The target is a DUF2808 domain-containing protein from the cyanobacterial family Leptolyngbyaceae. Its site is a surface of strands, with both polar and hydrophobic side chains, bordered by loops and a helical N-terminal segment.

Target sequence: MRRTALAGTIATLTVLSLPVITHSQGLTIFSGVPAEKQLSSRVDFGGNPSAFDRYRLRIDKKKMKLAAAQFVIDYPDYFDGKLDPKNVELYVNGKKVALQEVKWDEENFFIELFPQEPVPAGSSVEIMLSNVKNPRNNGMYYFNCRVLTPGDAPLLRDIGTWIIEIS

The starting design, a 74-residue helical minibinder: QDYYYYYYKYYKKEAENLLEFIESEEFEEIYGAYGGEKSVRKYRVMYLYQARGLEFLSRYWRRRAEEEEREEEQ

The binder's third helix lies across target residues V72, F110, E112 and F114, and its first helix meets the target loop around P154. However reasonable they look, the structures and binding effects described here are computed, not measured. Each mutant carries binder edits made on the baseline, the best design so far.

Y10F, Y49Q and F56S together are predicted to be helpful. On the third helix, Y49 lay against target V72, F110 and E112 and hydrogen-bonded to D105. The slimmer glutamine keeps target F110 and a backbone hydrogen bond to Q70, and now bonds to R146. Serine at 56 still touches target F114 and adds a hydrogen bond to Q100, as does binder R59. On the first helix, F10 loses the tyrosine's bond to the target D152 backbone. Smaller polar groups may suit these partly polar strands, although the pose shifts and no edit can be credited alone. All three enter the baseline.

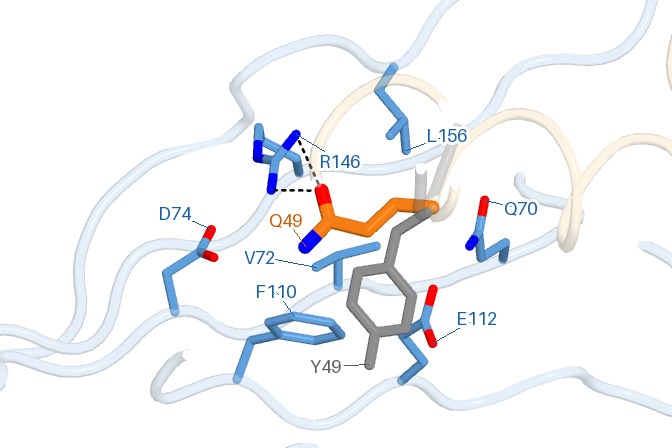
Y49Q, with the old side chain in gray, the new one in orange and target residues including Q70, F110 and R146 in blue. Here and below, any dashes link polar atoms that lie close in one sampled model; the text goes by what most predictions agree on, which may be fewer bonds.

The mutant with F10H and L54F is expected to hurt. F10 only grazed target G151 and D152, and histidine finds no lasting partner. On the third helix, phenylalanine at 54 rests on target P154 just as leucine did. The pose shifts, perhaps to accommodate the ring, but the contacts do not clearly explain the loss.

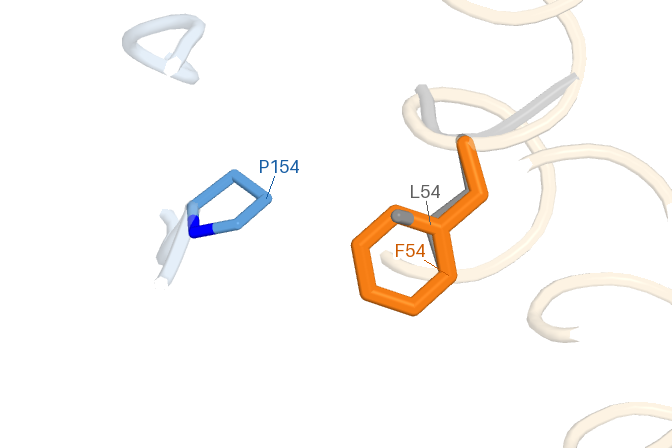
L54F beside target P154, with the old binder overlaid on the new pose.

Combining E26L, Q50D and Y60P is predicted to be very harmful, and the binder can no longer be placed reliably. In the baseline, E26 on the second helix touches target M1, Q50 lies against target L148 and L155 while bonding to the P154 backbone, and Y60 covers target E117 and P118. Aspartate would bring charge to a hydrophobic patch, and proline would probably disrupt the third helix. Either could account for the result.

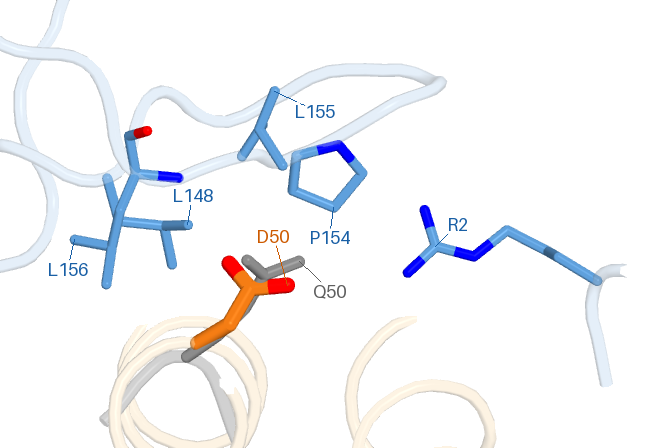
Q50D laid onto the earlier pose, near target L148, P154, L155 and L156.

E26P with S56A is predicted to be harmless, though no gain, so the baseline stays. Proline gives up the contact with target M1. Alanine lacks the serine hydroxyl but still touches target F114 and bonds to Q100 through the backbone, while binder R59 gains a salt bridge to target E101. The hydroxyl and the M1 contact both appear dispensable, unless that bridge is compensating.

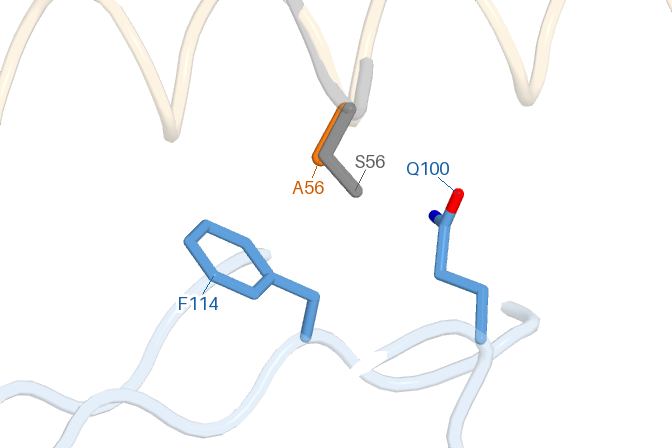
S56A beside target Q100 and F114, with the old binder overlaid on the new pose.

At the same positions, E26G and S56G are expected to hurt. Target M1 is again released, and G56 loses target F114 and only brushes Q100. Since the previous mutant tolerates losing M1, position 56 is the likelier cause: it may need at least a methyl group. Glycine could also loosen either helix.

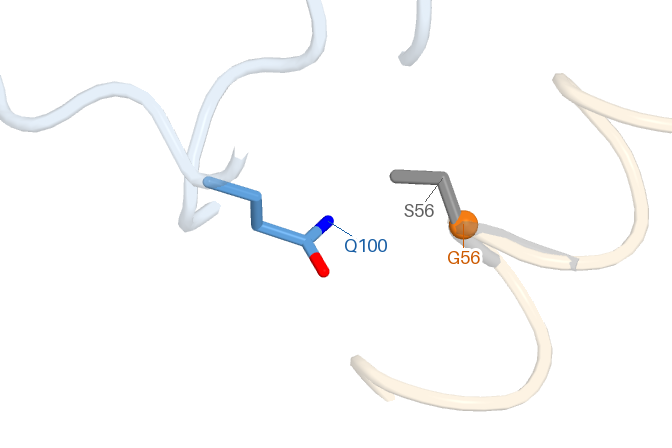
S56G next to target Q100, with the old binder overlaid on the new pose.

F21H plus L57R is expected to hurt badly, leaving no dependable model of the complex. F21, on the first helix, had touched target M1, while L57 had nestled against target A69 and P150. A long, charged arginine seems a poor match for that nonpolar spot, though the histidine may contribute.

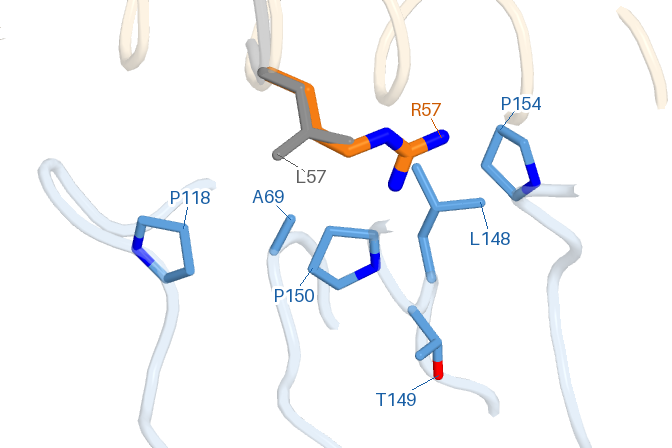
L57R laid onto the earlier pose, among target residues including A69, L148 and P150.

The combination of M46F, Q49V and L54M is predicted to be very harmful. F46 reaches target I21, where methionine only skimmed L156, and M54 loosens the contact with target P154. Valine at 49 sits against target V72, F110, E112 and L156 but cannot keep the hydrogen bond to R146. The added hydrophobic contact apparently fails to make up for what is lost at binder positions 49 and 54.

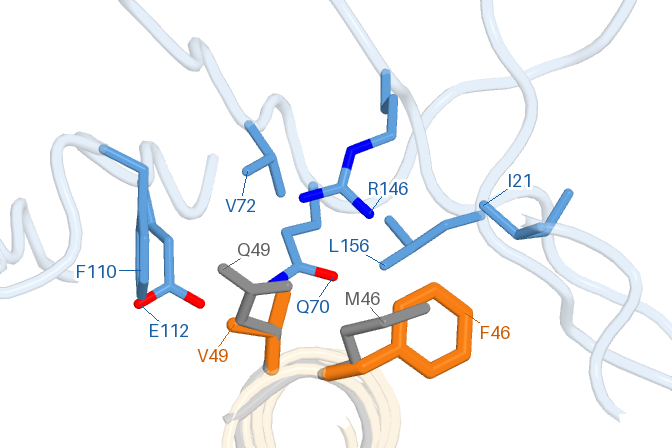
Q49V and M46F near target I21, V72, F110 and R146, with the old binder overlaid on the new pose.

Together, F10W and G53I are expected to hurt severely. G53, on the third helix, lay just within reach of target Q70, F114 and L148. The binder now adopts a different pose, with isoleucine on target V72 and F110, and tryptophan on target P154 and L155. Glycine plausibly lets the helix approach the strands closely, although the bulky tryptophan could also drive the move.

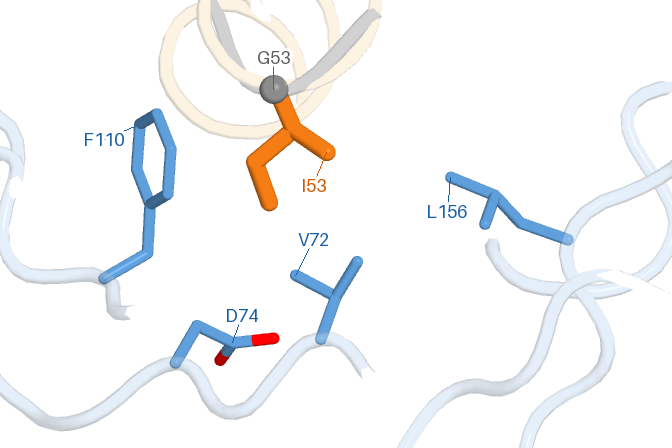
G53I with target V72, D74, F110 and L156, the old binder overlaid on the new pose.

F21M paired with S56A is expected neither to help nor to hurt, and is not carried forward. Position 21 trades target M1 for G8 and T12, and binder Y47 gains a bond to the target L16 backbone. A56 keeps target F114 without bonding to Q100, again suggesting that a small side chain matters more here than a hydroxyl.

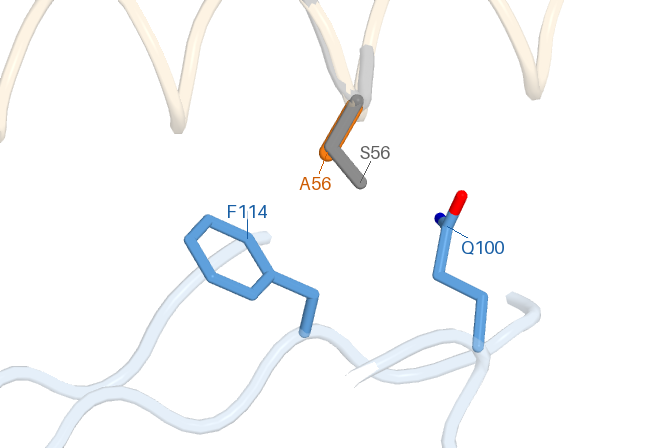
S56A against target Q100 and F114, with the old binder overlaid on the new pose.

The G53R and S56Y mutant is predicted to be very harmful, and its placement on the target is uncertain. Both edits put large side chains where small ones faced target F114, and tyrosine displaces the serine that bonded to target Q100. Crowding is the likely cause, in keeping with the earlier mutant containing G53I.

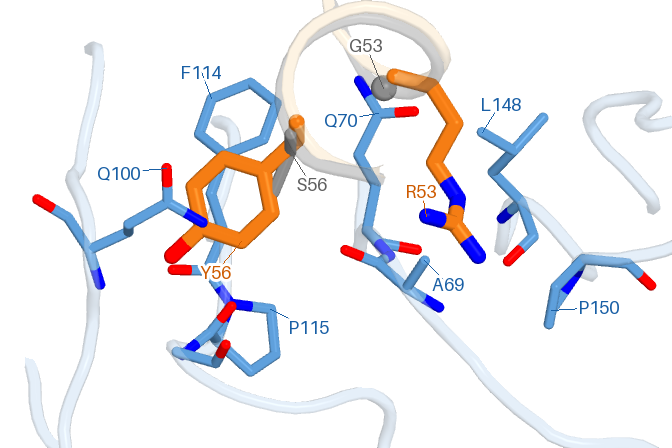
G53R and S56Y laid onto the earlier pose, near target Q70, Q100, F114 and L148.

E26Q, L57P and R59H are expected to hurt greatly, with no trustworthy pose emerging. Proline removes the leucine that met target A69 and P150 and probably distorts the third helix. Histidine may be too short to reach target Q100 as R59 did. Glutamine at 26, near target M1, seems the mildest change.

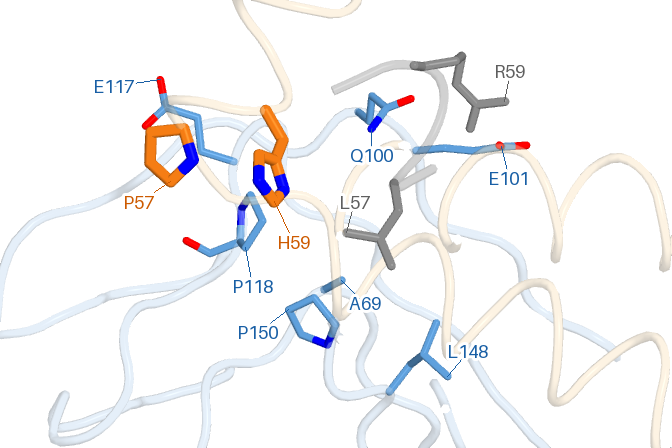
L57P and R59H laid onto the earlier pose, near target A69, Q100 and P150.

Q49Y with R63Y is predicted to be very harmful, and the bound arrangement is unresolved. The edits remove the glutamine that bonded to target R146 and the arginine that bonded to both the backbone and side chain of target Q116. The starting design forms an interface with Y49, so the loss may stem from R63Y, or from tyrosine fitting the shifted baseline less well.

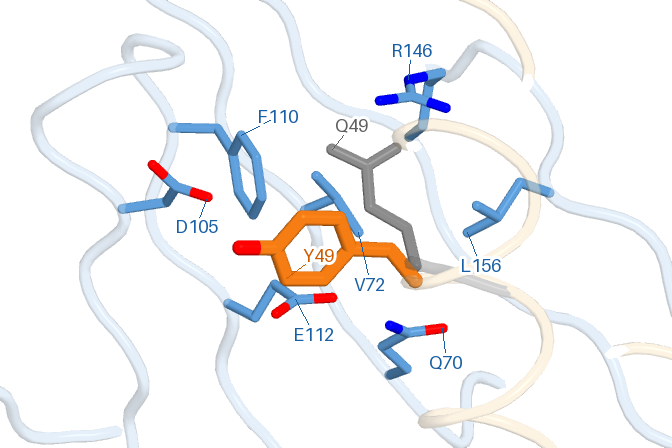
Q49Y laid onto the earlier pose, near target V72, D105, F110 and R146.

A mutant carrying F10H, M46Y and R63L is predicted to be harmful. H10 loses its light touch on the target loop, and L63 cannot replace the bonds to target Q116. Y46 and binder Y43 pick up target I21, but binder S56 loses its bond to target Q100. As with M46F, reaching I21 does not seem to offset losses elsewhere.

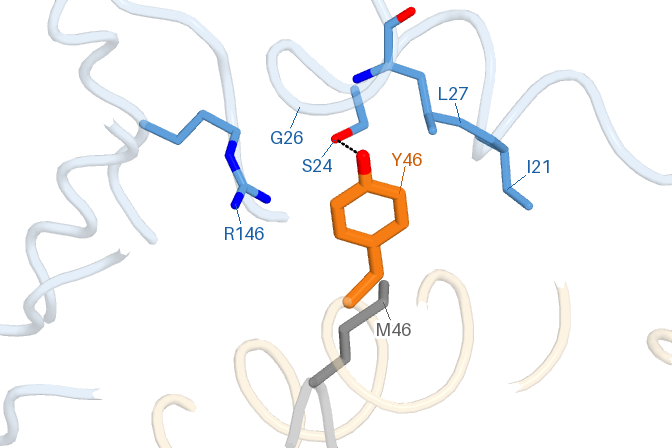
M46Y with target I21, S24, G26, L27 and R146.

R52K and Y60L are expected to hurt sharply, and the binder finds no convincing position. R52 had lain along target K103 and F114 while forming a salt bridge with E112. Lysine keeps the charge but lacks the flat guanidinium group, and leucine offers target E117 and P118 less surface than the Y60 ring. Shape may therefore matter at one or both positions.

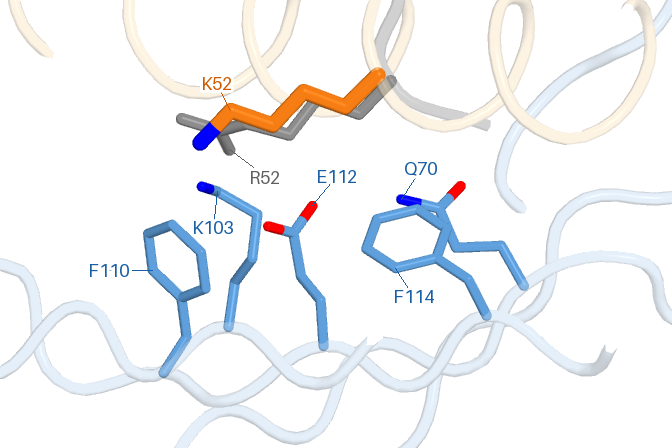
R52K laid onto the earlier pose, near target K103, E112 and F114.

Y7E with Q50L is expected to help. Position 7, on the first helix, has no stable target contact before or after. Leucine at 50 gives up the bond to the target P154 backbone and sits loosely by L148, P154, L155 and L156, while binder S56 gains a backbone bond to target Q100 as the pose shifts. A nonpolar, helix-favoring residue may suit this patch, but the contacts do not settle which edit matters. Both join the baseline.

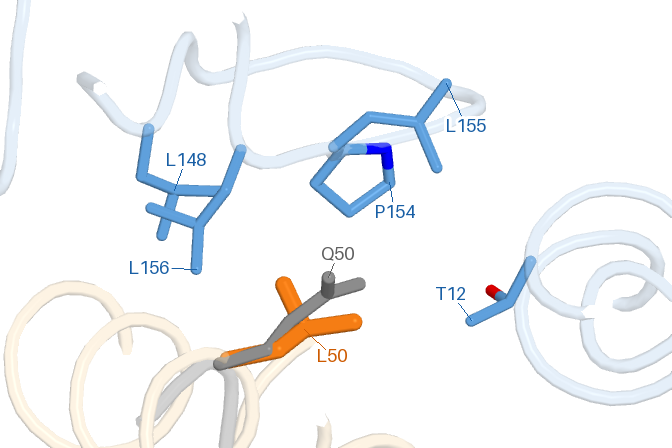
Q50L near target L148, P154, L155 and L156, with the old binder overlaid on the new pose.

Y34L and R64K are predicted to be harmless but bring no benefit, so neither is kept. Position 34 on the second helix and position 64 on the third make no persistent target contact in either form, which probably explains the tolerance. Binder F10 settles against target D152 to no evident effect.

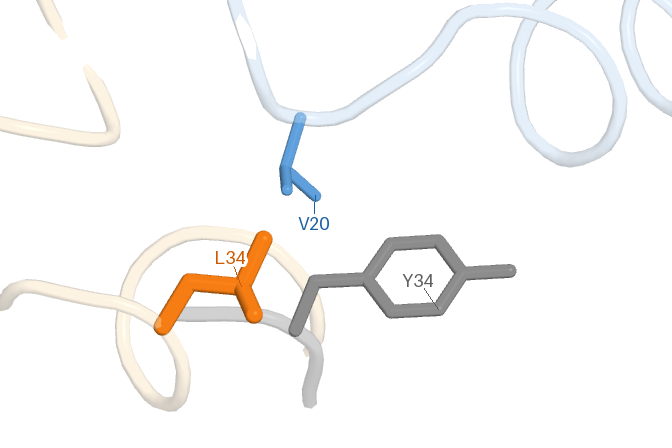
Y34L shown with target V20.

L57V, R59Y and Y60I together are predicted to be harmful. The shorter valine keeps target P150 but loses A69 and L148. Y59 touches target Q100 without the arginine's hydrogen bond, and I60 retains target E117 and P118 while adding Q116. A new salt bridge from binder R64 to target E117 comes with binder R52 lying close to the like charge of target K103. Thinner packing and two beta-branched residues in the helix may both contribute.

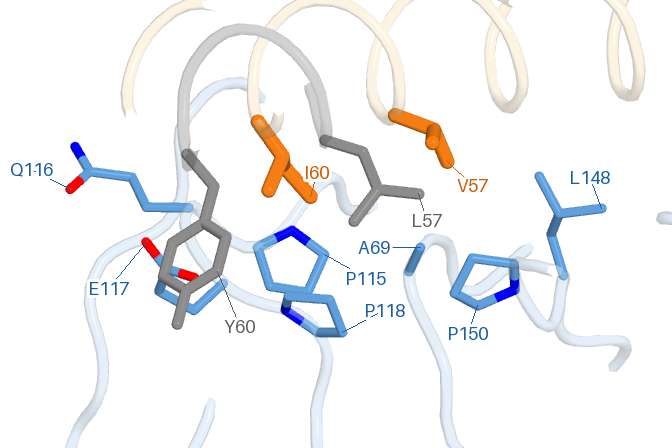
Y60I and L57V with target residues including A69, E117, P118, L148 and P150.

The best design overall is the baseline carrying Y7E, Y10F, Y49Q, Q50L and F56S. Together these edits are predicted to be very helpful relative to the start, and the interface is modelled with confidence.

Final sequence: QDYYYYEYKFYKKEAENLLEFIESEEFEEIYGAYGGEKSVRKYRVMYLQLARGLESLSRYWRRRAEEEEREEEQ

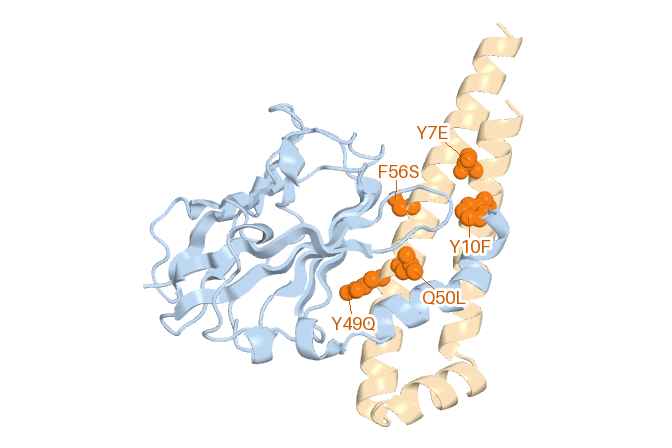
The whole final complex, with the target in pale blue, the binder in pale orange and side chains that differ from the start as orange spheres.

The predictions favor a binder whose third helix carries the interface, supported from the first helix by Y11 on target G151 and P154, and E14 on target L6. Because the edits come in groups, preferences at single positions remain inferences. The favored polar partners are glutamine at 49 for target R146, arginine at 52 for target E112, arginine at 59 for target Q100 and arginine at 63 for target Q116. Leucines at 50, 54 and 57 suit the nonpolar surface formed by target A69, L148, P150 and P154, and tyrosine at 60 covers target E117 and P118. Facing target F114, small residues fare best: glycine at 53, and serine or alanine at 56.

Binder positions 21, 26, 34 and 64 each tolerate at least one substitution. The predictions argue against bulk at 53 or 56, glycine at 56, charge at 50 or 57, aromatic rings at 46 or 54, and proline within the third helix. They also disfavor trading the hydrogen bonds at 49, 59 and 63 for extra hydrophobic contact.